Interviewer: The target is a GreA/GreB transcription elongation factor C-terminal domain-containing protein from Roseobacteraceae, possibly just one domain of it: MIYSDQSALVLDTNSNEKREYEILKAHSVVCRLSKADKRALAEYLEHANHVGKSFYLALSRLISGKLHYAPDLDGTSPSHATATGGSQITFAIDKLRTQKGRLVYHEDYNPRHDDINMASLLGSTLTGMKPGQTAPFLQADGSFREVHLISVDH

The starting design is an 84-residue minibinder: GEEERRREILRRAAEVVAIFRPEAAELRAELEEEAKESERGRRRLRNLFKAEEAFFAIVKERPERIAAMTKEDVIEYLGSMTLP

Structure prediction before any mutation:
């Protein structure tokens, strides 16, 4: 179970919706999604769309951006390992301490392990990123933190 | 020292448990109604029981991980764990 020890600022959601969309789009265009991860994210989006709570709304906006704008990860990818389901990843939130965990599909997630649930805001953000990238990390209240992907290992 | 750090961890974990219980109870009531209507709802309710079991196991075994959670972390944990 991965935790954050920092509070996010409350933002005016009406004035931020267009800005949020553009931030998520810019993040998504630099990600690359495997076929398996696209299928998983599409399933999570379908389920989140049926619930009107802030977490599910944020998750839906994040995943929708990734599915619409992230190019496919093909089998000829260059020297950088892309974060996919099953990857062991090392990252830092807001330049704080380095954290490590395995990115897993929702059905495989075990909170008693150092797993990162792909169906979480953090897991969905990290999916498709490459080492060295820094991404806006959407929170349930619509604010953004920052996540930096340090390394990926399979 | 070390004893003071341990007591603070347990105190903070208890605070997080106090946040978790009403959030989980509210979600349980919602999912019990969904479970009457669909297999999707029944799966979500089973996943809530798993989320609760895991949370309290971690409180017992690794309370420092619970002590670090915010209310938003609790909400995200319950929300993500109860996807079907």
């Amino acid at each position: 179970m991965i935790y954050s020890d920092q509070s996010a600022l409350v933002l005016d959601t009406n004035s931020n919706e267009k800005r949020e969309y553009e931030i998520l789009k810019a993040h998504s265009v630099v990600c690359r999604l495997s076929k398996a991860d696209k299928r998983a994210l599409a399933e999570y989006l379908e389920h989140a769309n049926h619930v009107g709570k802030s977490f599910y709304l944020a998750l839906s906006r994040l995943i929708s951006g990734k599915l619409h704008y992230a190019p496919d990860l093909d089998g000829t990818s260059p020297s950088h390992a892309t974060a996919t389901g099953g990857s062991q990843i090392t990252f830092a939130i807001d330049k704080l301490r380095t954290q490590k965990g395995r990115l897993v599909y929702h059905e495989d997630y075990n909170p008693r392990h150092d797993d990162i649930n792909m169906a979480s805001l953090l897991g969905s953000t990290l999916t498709g990123m490459k080492p060295g990238q820094t991404a806006p990390f959407l929170q349930a209240d619509g604010s953004f933190r920052e996540v930096h992907l340090i390394s990926v290992d399979h | 020292g070390e004893e003071e750090r341990r007591r603070e961890i347990l105190r903070r974990a208890a605070e997080v448990v106090a946040i978790f219980r009403p959030e989980a109870a509210e979600l349980r009531a919602e999912l019990e109604e969904e479970a009457k209507e669909s297999e999707r709802g029944r799966r979500r309710l089973r996943n809530l029981f798993k989320a609760e079991e895991a949370f309290f196991a971690i409180v017992k075994e690794r309370p420092e991980r619970i002590a670090a959670m915010t209310k938003e972390d609790v909400i995200e944990y319950l929300g993500s764990m109860t996807l079907p």

Where do they meet?

Designer: The binder's second and fourth helices and its tail cover a patch running from the target's His47, Lys53, Phe55 and Tyr56 to its His106, Pro111, Arg112 and Leu121. All structures and binding outcomes here come from computation, not measurement.

Interviewer: What happens with Glu30→Trp + Ile58→Gln in the binder?

Designer: The calculation disfavors it against the starting design. Trp30 rests on the target's Val51, Gly52 and Lys53, replacing a salt bridge to Lys53, which the binder's Glu26 picks up. Gln58 hydrogen-bonds to the target's Pro111 backbone instead of packing against that residue. The cost could come from either substitution.

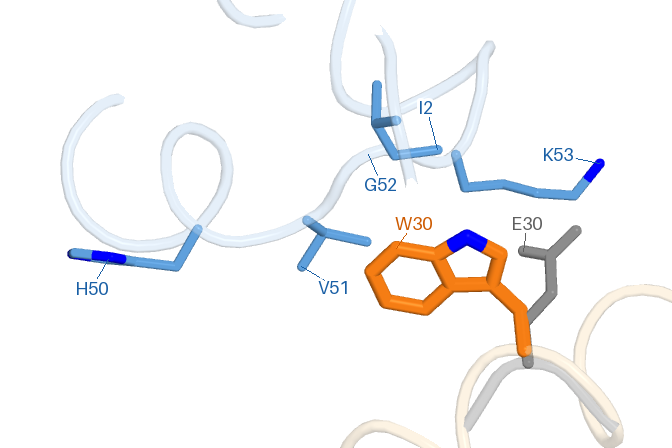
Glu30→Trp near the target's Val51, Gly52 and Lys53, with the old binder overlaid on the new pose, the old side chain gray, the new one orange and target residues blue. Throughout, dashed lines are the polar contacts of just the one model drawn; the description keeps to bonds found in a majority of the models.

Interviewer: And Glu76→Lys + Leu83→Ile?

Designer: It is far inferior by the score, with no reliable placement of the binder. Originally, Glu76 in the fourth helix hydrogen-bonds to the target's Leu121 backbone, and Leu83 in the tail lies against its Tyr56 and His106. Reversing the charge may spoil the former contact, but the effects can't be separated.

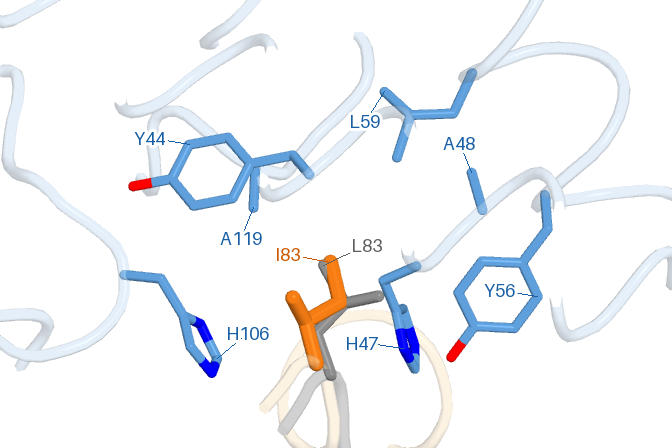
Leu83→Ile among the target's Tyr44, His47, Tyr56 and His106.

Interviewer: What about Glu30→Lys alone?

Designer: That design is strongly disfavored by the calculation. This first-helix position now puts a positive charge beside the target's Lys53. Repulsion is the likely cause, even though the binder's Glu26 forms a replacement salt bridge.

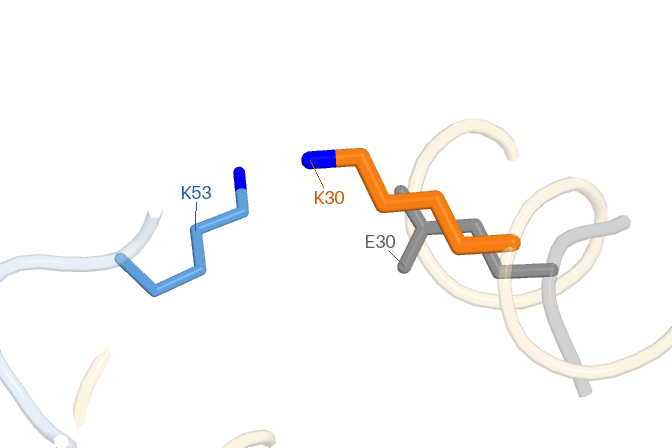
Glu30→Lys beside the target's Lys53.

Interviewer: And Glu30→Lys + Leu83→Gly?

Designer: By the score it is much inferior, and the binder's position becomes uncertain. Glycine removes the side chain that meets the target's Tyr56 and His106, but Lys30 is costly by itself, so glycine's share is unknown.

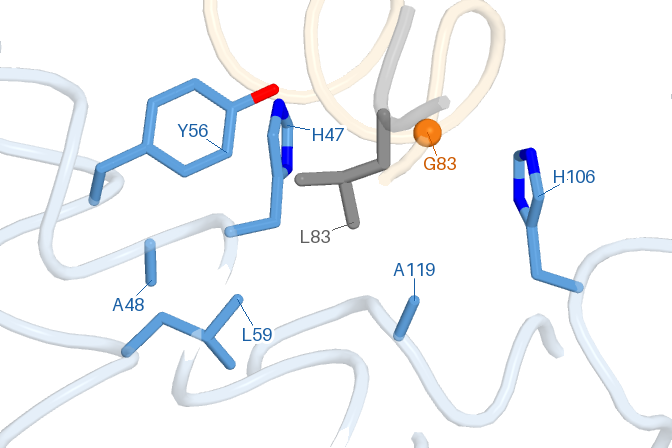
Leu83→Gly near the target's His47, Tyr56 and His106.

Interviewer: How does Glu72→Leu fare?

Designer: The calculation favors it, and it becomes the current lead. Glu72, in the fourth helix, sits close to the target's Asp141, acid against acid. Leucine instead packs against Gln139 and Asp141, so the gain plausibly combines relief from repulsion with added surface contact.

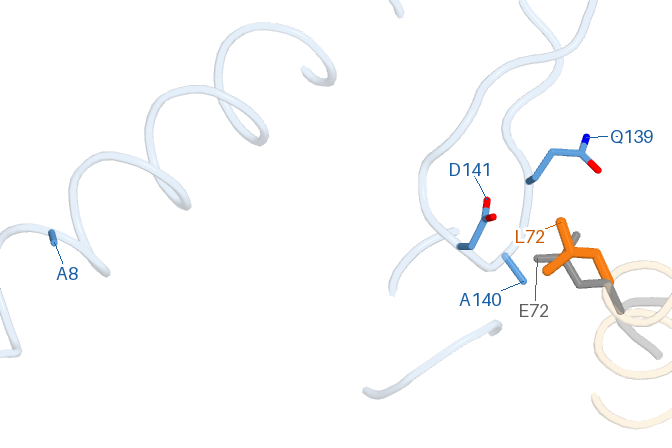
Glu72→Leu beside the target's Gln139, Ala140 and Asp141.

Interviewer: With Leu72 in place, what does Arg65→Gln + Glu76→Asp do?

Designer: This design is superior by the score and takes over as the current lead. Arg65, in the third helix, hydrogen-bonds to the target's backbone from Pro111 to His113. Gln65 only grazes the target's Asp114, while the binder's Arg62 now bonds to the Arg112 backbone. The shorter Asp76 still lies against the target's Phe55, Ser120 and Leu121 and keeps the Leu121 backbone bond, but loses bonds to Ser120 and Leu122. These contacts don't explain the gain, and neither substitution can be credited alone.

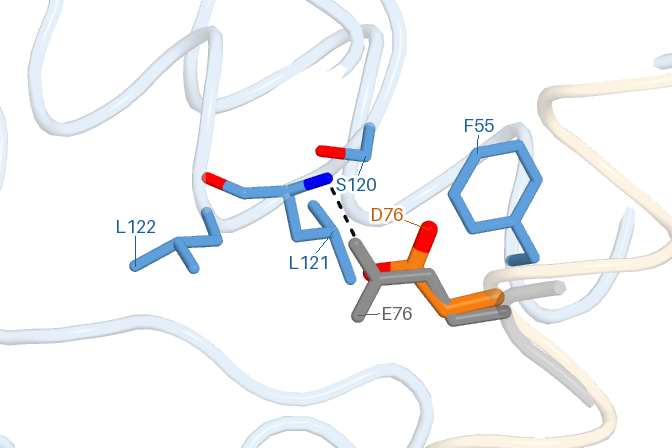
Glu76→Asp among the target's Phe55, Ser120, Leu121 and Leu122.

Interviewer: What of Ala54→Lys + Ser80→Asn?

Designer: It is heavily disfavored by the calculation, which finds no dependable binding arrangement. In the current lead, Ala54 of the second helix touches the target's Pro111, and Ser80 of the fourth fits against its Phe55 and Ser120. Both small residues become larger, so crowding at either could be responsible.

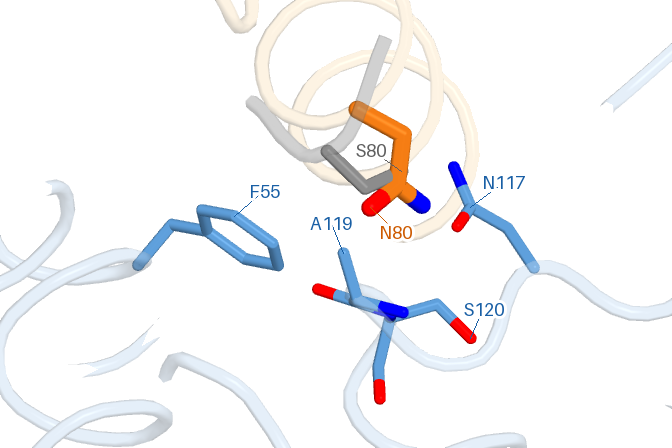
Ser80→Asn near the target's Phe55, Asn117, Ala119 and Ser120.

Interviewer: And Ile58→Leu?

Designer: The score is essentially unchanged, so Ile58 stays. Both side chains pack from the second helix onto the target's Pro111 and Arg112, and their different branching seems unimportant.

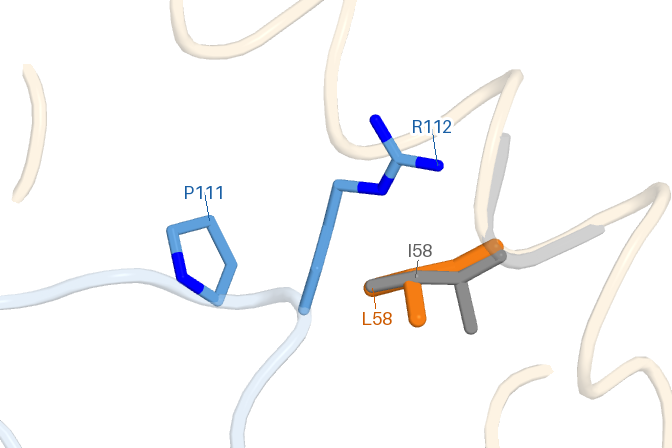
Ile58→Leu against the target's Pro111 and Arg112.

Interviewer: What about Glu30→Ser?

Designer: The calculation is indifferent, and Glu30 is kept. Serine gives up the salt bridge to the target's Lys53 and makes no lasting contact. The bridge therefore looks dispensable, which suggests that lysine's penalty here comes from the charge it adds.

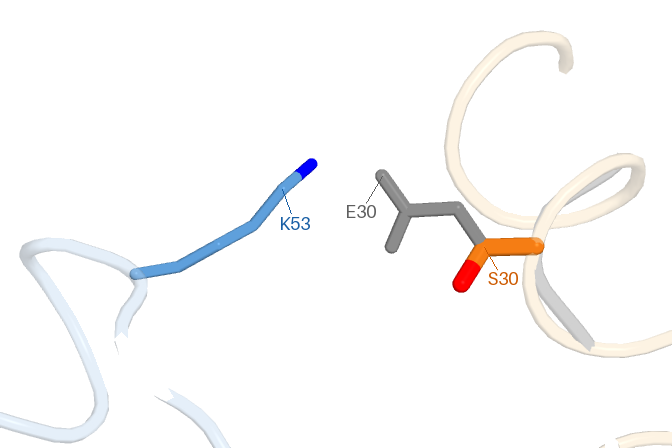
Glu30→Ser near the target's Lys53.

Interviewer: How about Leu72→Asn + Pro84→Phe?

Designer: The pair is favored by the calculation and gives us a new current lead. Asn72 stays against the target's Gln139 and Asp141, and its neutral amide adds hydrogen bonds to Asp141's side chain and backbone. At the binder's tip, Pro84 lies on the target's His47 and bonds through its backbone to His106, whereas the larger Phe84 spreads across Glu43, Tyr44, His47 and His106.

Nearby, the binder's Ile75 gains contact with the target's Phe55 and Ala140, Asp76 bonds to the Leu122 backbone, and Leu83 lets go of His106. Either substitution, or both, could supply the improvement.

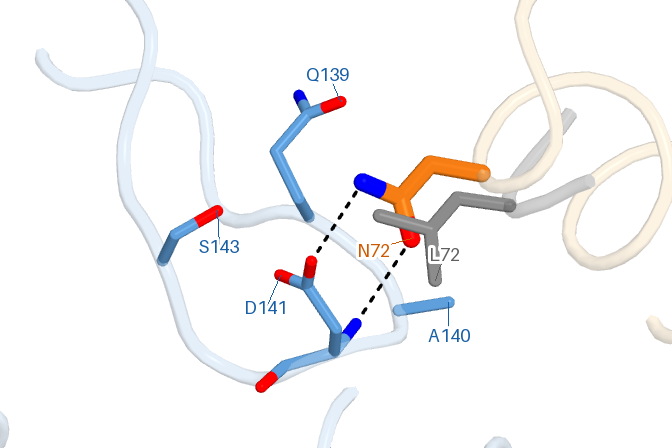
Leu72→Asn beside the target's Gln139, Ala140, Asp141 and Ser143.

Interviewer: What does Glu61→Asp do to that design?

Designer: It comes out level by the score, and Glu61 remains. The shorter acid loses the salt bridge to the target's Arg112, and the binder's Ala54 and Ala57 also lose touch with that arginine. Those contacts apparently contribute little.

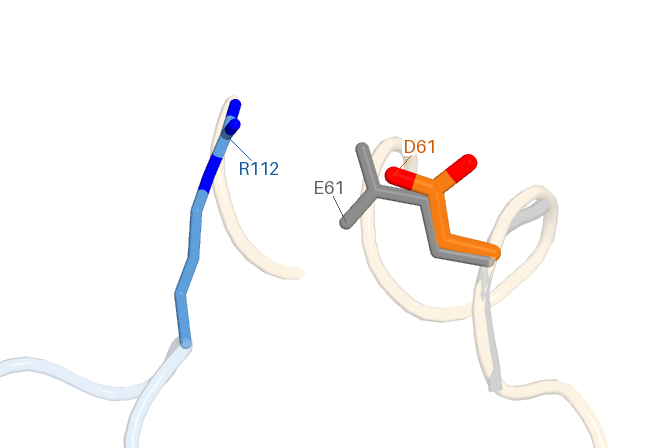
Glu61→Asp near the target's Arg112.

Interviewer: And Asp76→Met + Gly79→Met?

Designer: That is far inferior by the score. Met76 holds no stable contact, giving up aspartate's packing and its bonds to the target's Leu121 and Leu122 backbone. The binder's Asn72 also loses its bonds to Asp141. Met79, in the same helix, keeps glycine's backbone bond to the target's Tyr56 and adds packing on Phe55 and Tyr56. I suspect position 76, since methionine is a poor substitute for a carboxylate as a hydrogen-bond acceptor.

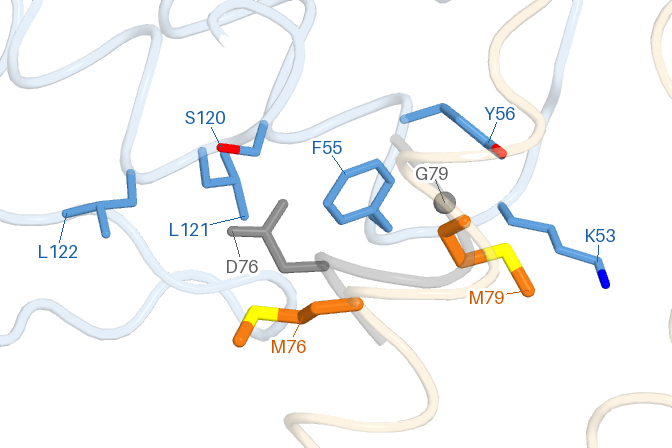
Asp76→Met and Gly79→Met near the target's Phe55, Tyr56, Leu121 and Leu122.

Interviewer: What about Arg62→His + Gly79→Met?

Designer: The calculation shows no real preference, so neither is adopted. In the loop after the second helix, His62 loses arginine's salt bridge to the target's Asp114 and its bond to the Arg112 backbone. Met79 again lies on Phe55 and Tyr56. The effects might cancel, but Met79 looks tolerable, which points further toward Met76 as the previous design's problem.

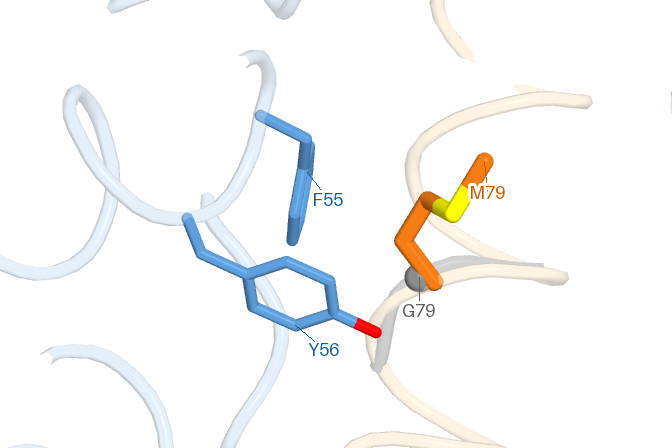
Gly79→Met against the target's Phe55 and Tyr56.

Interviewer: And Ile58→Gln by itself?

Designer: It roughly ties with the current lead, which keeps Ile58. Glutamine stays against the target's Arg112 but leaves Pro111, and the binder's Arg62 loses its bond to the Arg112 backbone. This hints that Trp30 causes the earlier pair's decline, although the surrounding binder now differs.

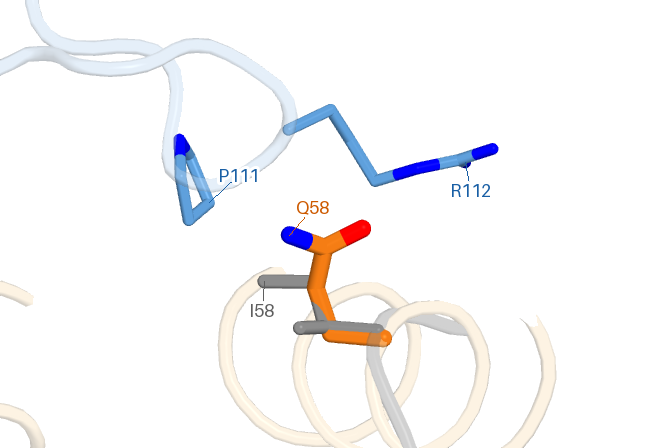
Ile58→Gln near the target's Pro111 and Arg112.

Interviewer: How does Tyr77→Phe compare?

Designer: The score hardly moves, and Tyr77 stays. Either ring packs from the fourth helix onto the target's Pro111, so the hydroxyl seems unnecessary.

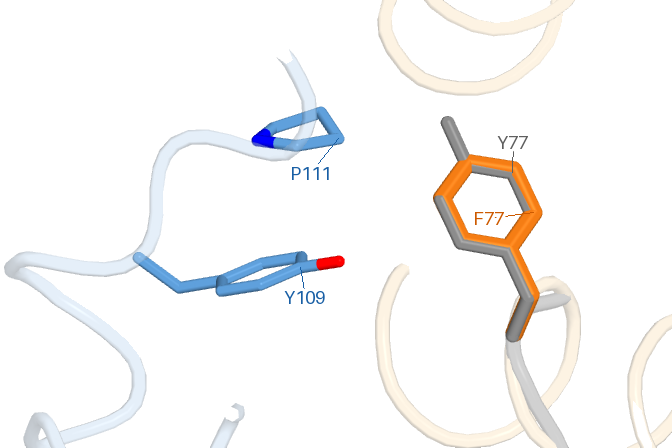
Tyr77→Phe near the target's Tyr109 and Pro111.

Interviewer: And Tyr77→Phe + Leu83→Pro?

Designer: This one is disfavored by the calculation. Phe77 still meets the target's Pro111 and is neutral alone, which implicates proline. In the current lead, Leu83 nestles among the target's Tyr44, His47, Ala48 and Tyr56, while Pro83 touches only His106. Lost hydrophobic packing, perhaps with a stiffer tail, probably outweighs a new bond from the binder's Ser80 backbone to the target's Asn117.

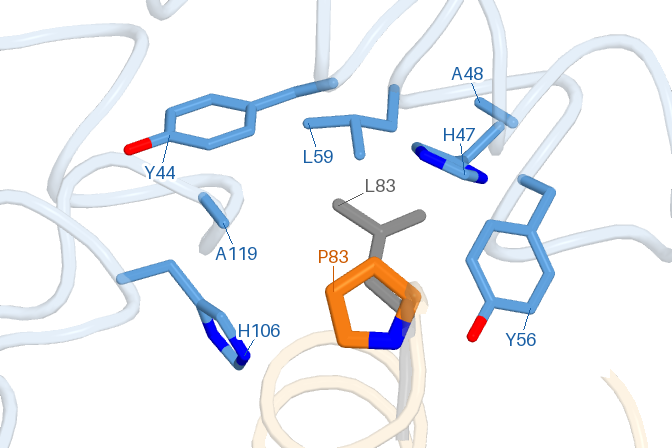
Leu83→Pro among the target's Tyr44, His47, Ala48, Tyr56 and His106.

Interviewer: Which design is best overall?

Designer: The one carrying Arg65→Gln + Glu72→Asn + Glu76→Asp + Pro84→Phe. It is far superior to the starting design by the score, and its interface is predicted with confidence: GEEERRREILRRAAEVVAIFRPEAAELRAELEEEAKESERGRRRLRNLFKAEEAFFAIVKERPEQIAAMTKNDVIDYLGSMTLF

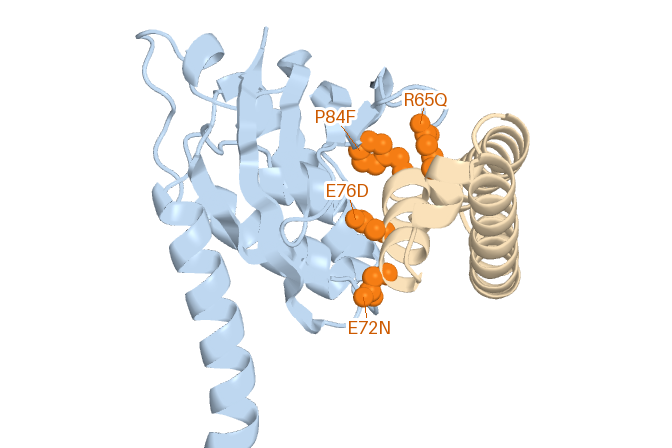
The final complex, with the target pale blue, the binder pale orange and side chains that differ from the start as orange spheres.

Interviewer: So what does this target want from a binder?

Designer: The predictions favor an interface carried by the fourth helix and tail. They prefer an uncharged residue at binder position 72, facing the target's Asp141, and an acid at 76, facing the backbone of its Leu121 and Leu122. In the tail, they favor leucine at 83 and, as part of a pair with Asn72, phenylalanine at 84, both against the surface around the target's Tyr44 and His47. Either tyrosine or phenylalanine serves at 77 over the target's Pro111, while position 58 and the salt bridges from 30 and 61 look forgiving.

The calculations argue against like charges beside the target's Lys53 or Asp141, and against proline at binder position 83. Less certainly, because the evidence comes from paired substitutions, they discourage replacing the acid at 76 or enlarging positions 54 and 80 together.